Designing a minibinder against Escherichia coli ArcB

The target is the response regulatory domain of ArcB, the aerobic respiration control sensor protein of Escherichia coli.

Target sequence: NVLLVEDIELNVIVARSVLEKLGNSVDVAMTGKAALEMFKPGEYDLVLLDIQLPDMTGLDISRELTKRYPREDLPPLVALTANVLKDKQEYLNAGMDDVLSKPLSVPALTAMIKKFW

Starting binder sequence: SLSPLETAIKLLRVLIREMKDILKRGGKPTDKLVTIVMTALNFILHEKIIEGDDVEDFMKALRKRFEIDLRKPIERDVEIAEKFLKALEEEEAQ

Backbone model:
Amino acid sequence: NVLLVEDIELNVIVARSVLEKLGNSVDVAMTGKAALEMFKPGEYDLVLLDIQLPDMTGLDISRELTKRYPREDLPPLVALTANVLKDKQEYLNAGMDDVLSKPLSVPALTAMIKKFW
Amino acid sequence: SLSPLETAIKLLRVLIREMKDILKRGGKPTDKLVTIVMTALNFILHEKIIEGDDVEDFMKALRKRFEIDLRKPIERDVEIAEKFLKALEEEEAQ
Repeated sequence: NVLLVEDIELNVIVARSVLEKLGNSVDVAMTGKAALEMFKPGEYDLVLLDIQLPDMTGLDISRELTKRYPREDLPPLVALTANVLKDKQEYLNAGMDDVLSKPLSVPALTAMIKKFW
Repeated sequence: SLSPLETAIKLLRVLIREMKDILKRGGKPTDKLVTIVMTALNFILHEKIIEGDDVEDFMKALRKRFEIDLRKPIERDVEIAEKFLKALEEEEAQ
């Protein structure tokens, strides 16, 4: 089960299609507030966090989750960003486990999912 | 209802029109809009037309040829996306 935090309909369609073809169920949160309300320890095997959301950043979500729960209770948190190299230190400081670049690509998304299985 | 592939094609068509309208008005498409268009192209290529290695080589050549930076959209991105969409429409008419 995957929590996808993404406000752009096309990105949701692409990510959901790939994840479901690989046998995952997907819950979608289109705001950071919704993501924080939907997340429960043990329910998700992976969280994909778009960095730019309408109400907050994906980094804010990661910081809040790592504040609320011990690391062993958190699934992998993977950031979606347009600039992986420029933002990498911020992702690590916020508790992210990996980063995936935009534009989203089917092979990159597939490889990332397989990495955590 | 529409498959993810059909949805991506319809969105790409709409977004290409929007980019053309912005450019016609002397504006500049946002990096966000360009990123969405490039995501749609990648998805469609992988689902319909070209296997993985060929798609990545195509996208790399596209980026290099047109110096595509997600922060610097160019008119050539719109033209290439439009040509690709027309080729898809011709193939589906078969």

All structures and effects on binding described here are predicted by computation, and none has been measured in a laboratory.

1. The change M38L, in helix 2 of the binder, is predicted to strengthen binding slightly. The starting design has no reliable placement on the target, so the contacts of M38 are unknown, but L38 rests against target P103. Leucine is less flexible than methionine and may offer the proline ring a better-defined nonpolar surface. This variant becomes the parent, the design on which further changes are made.

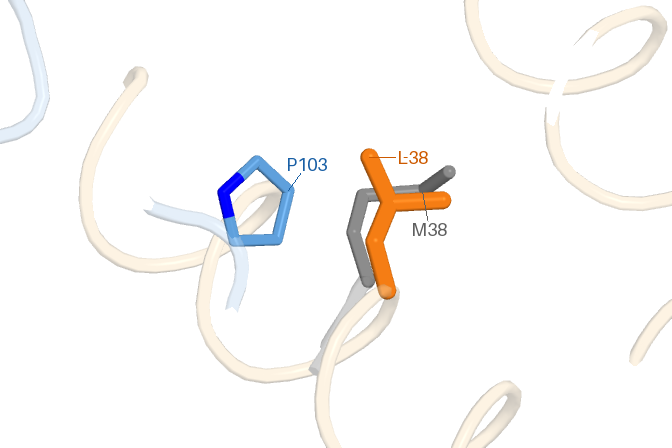
Binder change M38L beside target P103, with the old side chain in gray, the new one in orange and the target in blue. These views use one predicted model apiece and draw its polar contacts as dashes; the text goes by what most predictions agree on, which may be fewer bonds.

2. Together, H46Y, F84R and E92Y are disfavored by the calculation, and the parent stays. Binder H46 lies against target V106 and P107, whereas F84 and E92, in helix 4, make no lasting contact. The variant cannot be placed with confidence. Tyrosine may be too large for the site, but a charge in place of F84 could also disturb the binder's own fold.

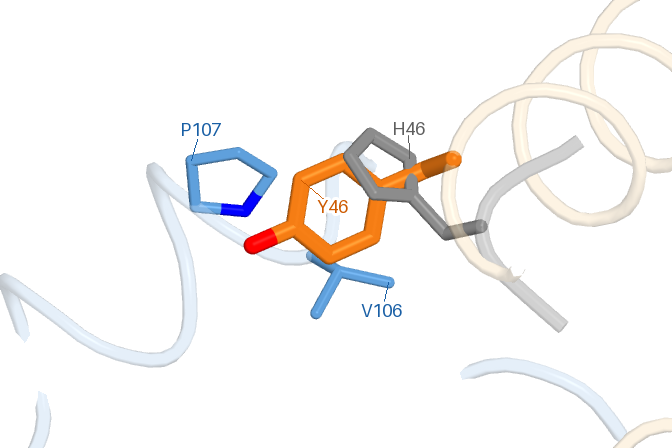
Binder change H46Y, with target V106 and P107.

3. With E47W alone, the design is expected to be a weaker binder. In the parent, E47 on helix 2 forms a salt bridge with target K21; with tryptophan there, no dependable binding pose emerges. The likely cause is the lost charge pair, the added bulk, or both. The glutamate is kept.

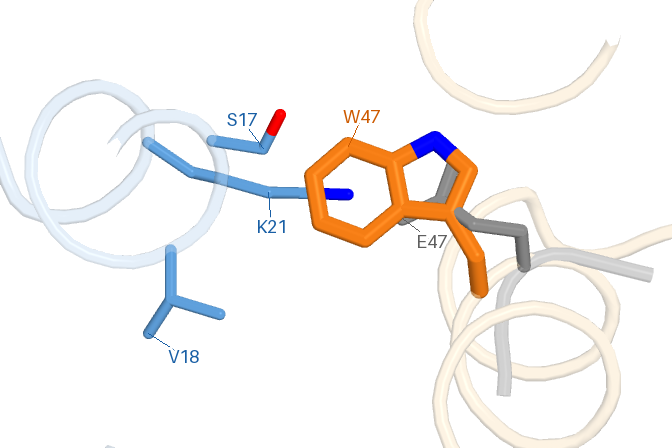
Binder change E47W, with target S17, V18 and K21.

4. The combination of L11M, L38I and E56M is about level with the parent by the score and is not adopted. Binder M11 retains leucine's contact with target L10 and adds target E9, I38 still meets target P103, and M56 gives up the glutamate's contact with target P107. Elsewhere, binder K32 gains a salt bridge to target D7, binder R63 trades packing against target P103 for a hydrogen bond to S105, and binder H46 leaves target P107. These gains and losses may simply cancel.

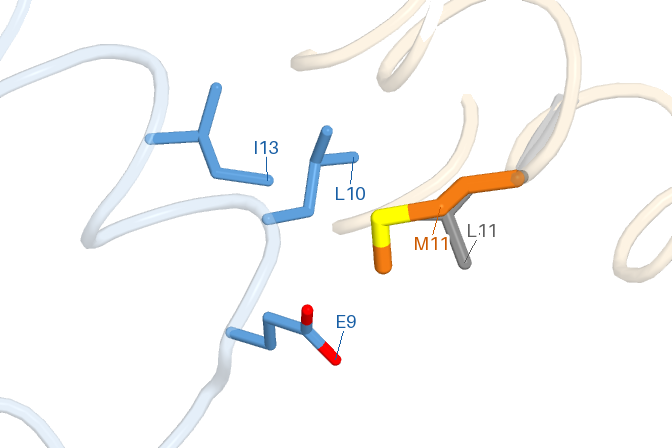
Binder change L11M, with target E9, L10 and I13.

5. T35M, T39L and H46E, all in helix 2, are predicted to weaken binding and are dropped. In the parent, T35 sits against target K102 and P103, and H46 against target V106 and P107. Binder T39 has two roles, touching target V14 and hydrogen bonding to the backbone of target L104. A leucine side chain cannot make that bond, which is one plausible explanation, although the variant's pose is too uncertain to confirm it.

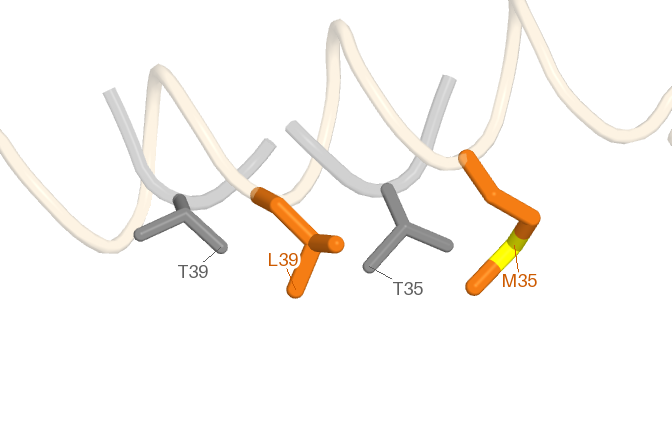
Binder changes T39L and T35M, with the old binder laid onto the new pose.

6. A variant carrying T35D, T39L and A40V is inferior by the score, so the parent stands. Its placement is again unreliable. Besides removing the hydroxyl of T39, it puts a charge where T35 meets target K102 and P103, and enlarges A40, which lies against target L10. The two variants with T39L cast suspicion on that change, though neither isolates it.

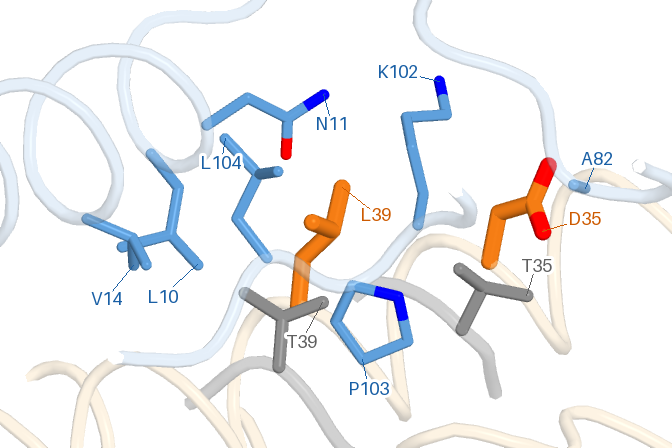
Binder changes T39L and T35D, with target residues including L10, N11, V14, K102, P103 and L104.

7. D21K, T35S and H46D are slightly favored by the calculation, and all enter the parent. Binder position 21 has no steady contact before or after. The smaller S35 only grazes target K102 and P103, and D46 only brushes target P107. The binder shifts: its K10 and L11 gain contact with target I13 and its V14 with target L10, while its T7, K32 and N42 lose their packing against target I13, I8 and S105, respectively. Smaller side chains on helix 2 may let helix 1 settle differently, but no single change can be credited.

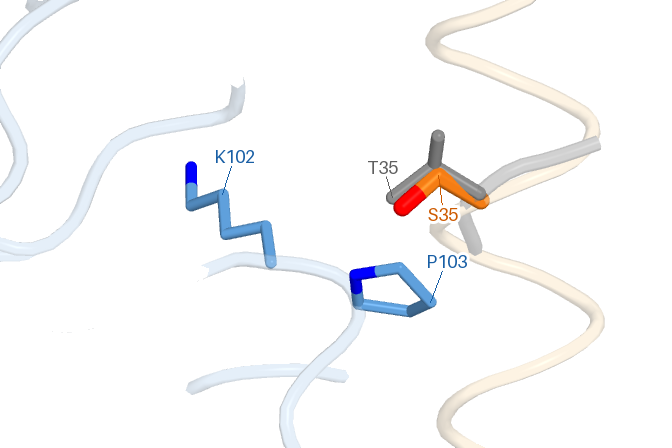
Binder change T35S, with target K102 and P103.

8. L11M on its own leaves predicted binding essentially unchanged. Binder L11 touches target I13, and methionine reaches both I13 and L10. Binder K10 also gains a salt bridge to target E9 and binder K32 meets target I8, while binder I36 loses target L10. Added contacts evidently need not improve a design. The parent keeps its leucine.

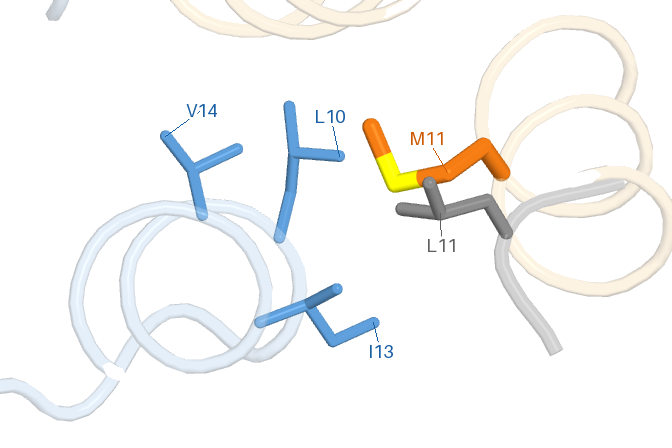
Binder change L11M, with target L10, I13 and V14.

9. S35F, I36M and T39Y are predicted to weaken binding greatly and are discarded. In the parent, S35 is at the edge of target K102 and P103, I36 covers target I8 and L10, and T39 engages target V14 and L104. No trustworthy pose is found for the variant. Aromatic rings in place of serine and threonine could hold helix 2 away from the target surface.

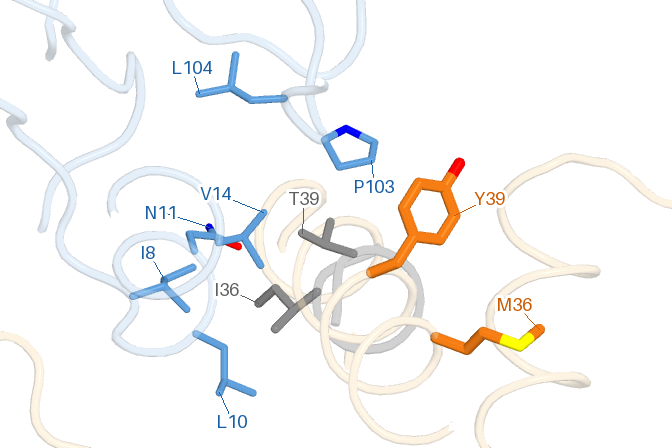
Binder changes T39Y and I36M, with target I8, L10, N11, V14, P103 and L104.

10. With S1R, L11M and T39L, the design is expected to be a far weaker binder, and the parent is retained. The variant has no well-defined pose, but the comparison is informative. L11M alone is neutral in this same parent, and binder S1 only skims target E20. That leaves T39L as the likeliest cause, presumably because leucine adds bulk near target V14 and forfeits the hydrogen bond to target L104.

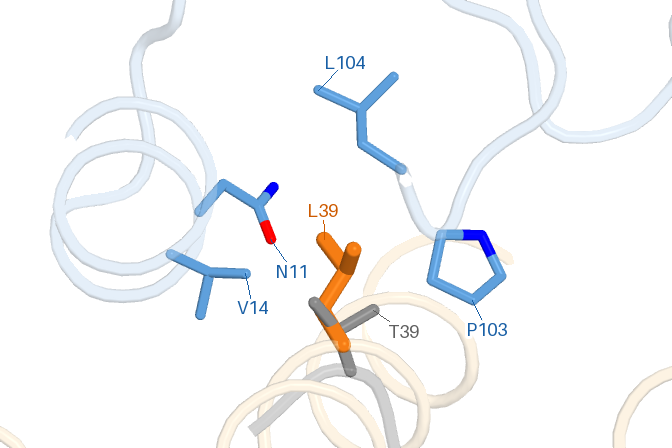
Binder change T39L, with target N11, V14, P103 and L104.

11. The calculation strongly disfavors the set S1Y, K32Y and T39M, which is not kept. In the parent, S1 makes only glancing contact with target E20, as does K32 with target I8 and Q52, so T39 has the most to lose. Methionine is flexible, but it has no hydroxyl for the backbone of target L104. With the variant's placement unresolved, harm from either tyrosine also remains possible.

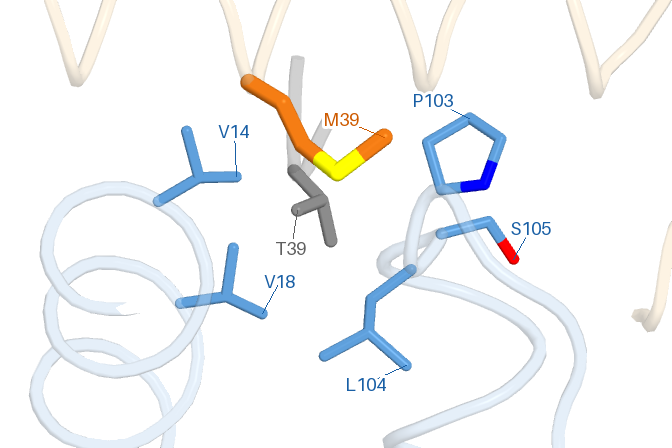
Binder change T39M, with the old binder laid onto the new pose and target V14, V18, P103, L104 and S105 drawn.

12. L11V, T39V and D46F give a variant that is far inferior by the score, leaving the parent in place. No convincing pose remains. Valine has nearly the shape of threonine, with a methyl in place of the hydroxyl, so the result hints that position 39 needs its hydrogen bond as well as its small size. However, shortening L11 beside target I13 or adding a ring near target P107 could also contribute.

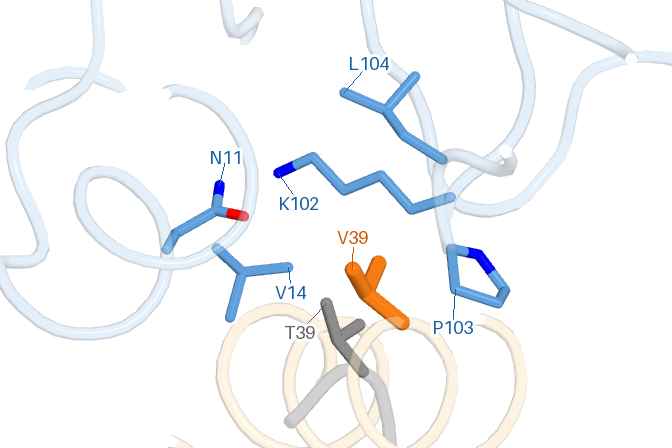
Binder change T39V, with target N11, V14, K102, P103 and L104.

13. I36S, V37A and I68K are predicted to strengthen binding greatly, and this variant becomes the parent. Where I36 touches target I8 and L10, S36 touches only L10. Binder A37 now lightly meets that same leucine, while loop position 68 still has no steady contact. Binder K32 gains a salt bridge to target D7 and packing against I8, and binder L11 reaches target V14. Trimming helix 2 may let its neighbors seat more closely, although the changes are not tested separately.

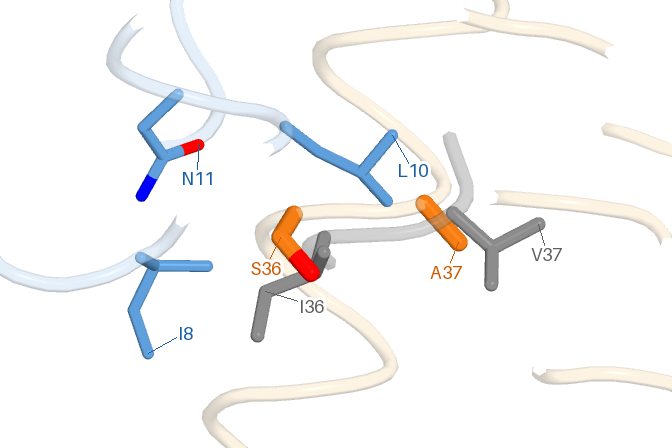
Binder changes I36S and V37A, with target I8, L10 and N11.

14. E18N, K28D and E67A are probably disfavored by the calculation and are left out. None of the original residues holds a steady contact, and among the new ones only N18 grazes the target, at L10. Binder K32 gains a salt bridge to target D50 and packing against Q52. However, binder N42 and D46 lose their hydrogen bonds to the backbone of target L104 and V106, respectively, and D46 also stops packing against V106. Those losses may outweigh the new charge pair.

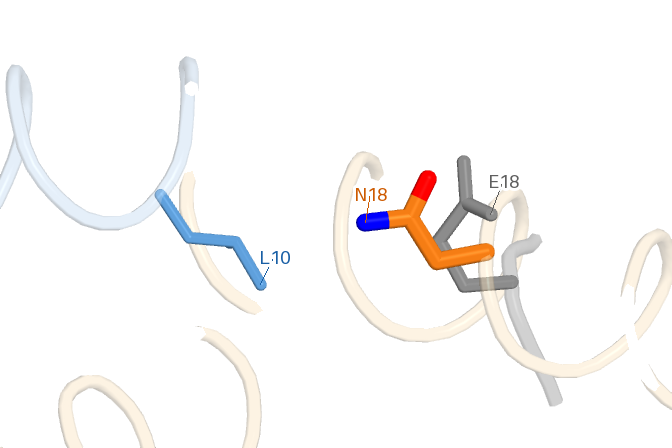
Binder change E18N, with target L10.

15. F58R, in helix 3, makes little difference to predicted binding, so the parent keeps F58. Neither side chain steadily touches the target. Elsewhere, binder L15 gains target L10, and binder K32 gains contacts with target D50 and Q52. In exchange, binder F43 leaves target S17, and binder N42 and D46 lose their hydrogen bonds to the target backbone. Since those bonds disappear here without a clear penalty, they are unlikely to explain the previous result alone.

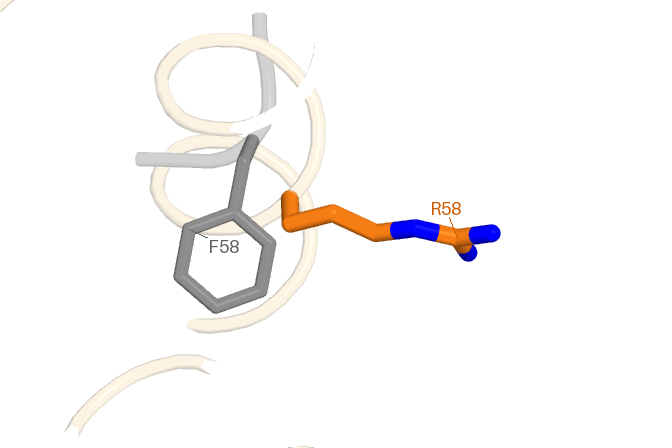
Binder change F58R in close-up.

16. A variant with K32Y, S36L and T39I is expected to be a much weaker binder and is set aside. In the parent, K32 pairs with target D7, lies against I8 and hydrogen bonds to the backbone of Q52. Binder S36 touches target L10, and binder T39 hydrogen bonds to both target N11 and the L104 backbone. The variant cannot be positioned reliably. Losing the charge at 32, restoring bulk at 36 and removing the hydroxyl at 39 are all plausible causes.

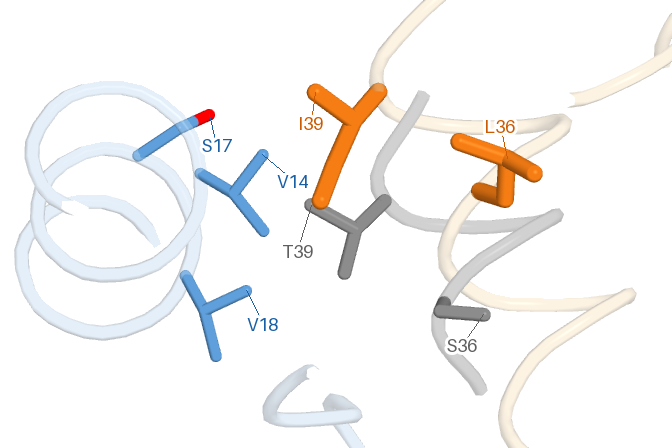
Binder changes T39I and S36L, with the old binder laid onto the new pose and target V14, S17 and V18 drawn.

17. K21E, G27A and S36T are predicted to weaken binding sharply, and the parent stays. Binder positions 21 and 27 have no steady target contact in either form, while T36 touches target I8 as well as L10, as isoleucine does there. Binder T39 gains packing against target L10 and N11 but loses it against L104; binder L11 loses target V14, and binder V14 loses target E9. One extra methyl at 36 may be enough to unseat the helix. Alternatively, the charge reversal or the loss of a flexible loop glycine may matter.

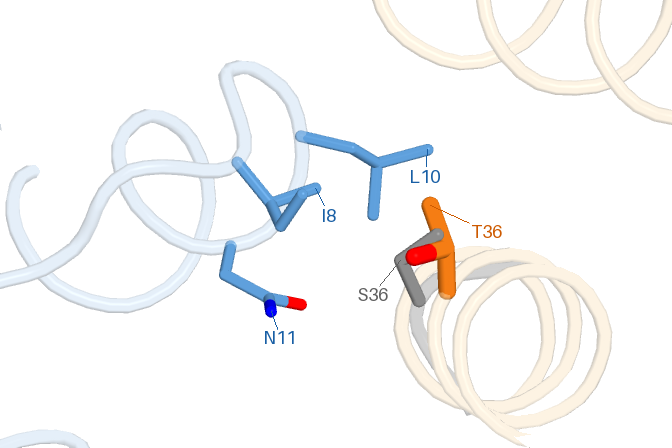
Binder change S36T, with target I8, L10 and N11.

18. The single change V34N is inferior by the score and is not carried forward. Neither residue at this helix 2 position makes steady contact with the target. Binder A40 loses target L10, while the backbone of binder S1 gains a hydrogen bond to target E20 and binder K32 pairs with target D50. These contacts do not clearly explain the result. Asparagine, which is polar and a poor helix former, may unsettle the binder itself.

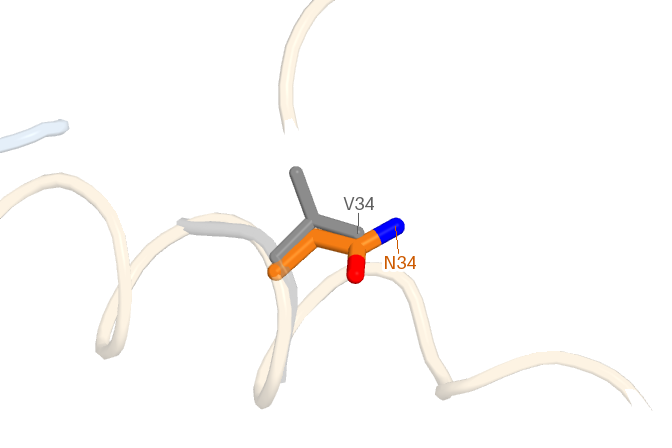
Binder change V34N in close-up.

19. K10R, F43I and D46W are strongly disfavored by the calculation, and the parent is retained. In the parent, K10 rests on target I13, and F43 spans target V14, S17, V18 and V106. Binder D46 hydrogen bonds to the backbone of target V106 and lies against V106 and P107. The variant's pose is uncertain. Isoleucine probably cannot cover the surface that the phenyl ring does, and tryptophan replaces a compact hydrogen bond acceptor with a large ring, but their effects cannot be separated.

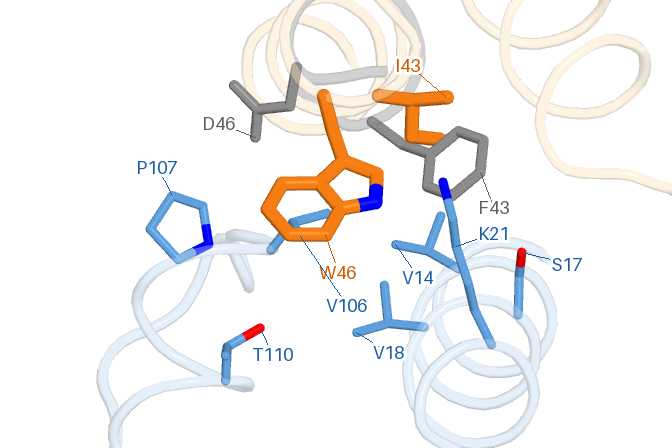
Binder changes D46W and F43I, with target V14, S17, V18, K21, V106, P107 and T110.

The best design overall is variant 13, which carries D21K, T35S, I36S, V37A, M38L, H46D and I68K. It is predicted to bind far more strongly than the starting design, and its interface is modelled with confidence.

Final binder sequence: SLSPLETAIKLLRVLIREMKKILKRGGKPTDKLVSSALTALNFILDEKIIEGDDVEDFMKALRKRFEKDLRKPIERDVEIAEKFLKALEEEEAQ

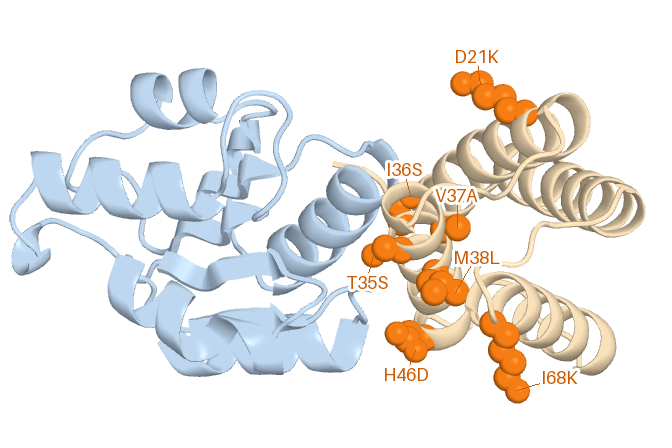
The whole final complex, with the target in pale blue, the binder in pale orange and the side chains that differ from the start as orange spheres.

The predictions favor a binder that lays helix 2 between the target helix running from E9 to K21 and the target segment from P103 to P107. At its center, binder T39 packs against target V14 and hydrogen bonds to target N11 and the L104 backbone. Every variant that replaces this threonine is disfavored, although each also carries other changes. Small neighbors appear to suit it: the best design has serine at 35 and 36 and alanine at 37 and 40.

Around that center, the favored design matches nonpolar surfaces, with binder L38 on target P103, binder F43 across target V14, V18 and V106, and binder L11 on target L10, I13 and V14. Methionine at 11 appears tolerated in earlier parents but brings no gain. The short polar side chains of binder N42 and D46 meet the target backbone, though their hydrogen bonds seem less critical. Complementary charges complete the interface: binder K32 pairs with target D7, binder R17 with target E9, and binder E47 with target K21, the only one of these pairs probed by a single change.

The predictions argue against large or purely nonpolar side chains at binder position 39 and against trading E47 for a bulky aromatic. Less directly, they discourage added bulk at 35 and 36, tyrosine at 32, large aromatics at 46 and loss of the ring at 43. They also favor keeping valine over asparagine at 34, even though that position has no steady contact with the target.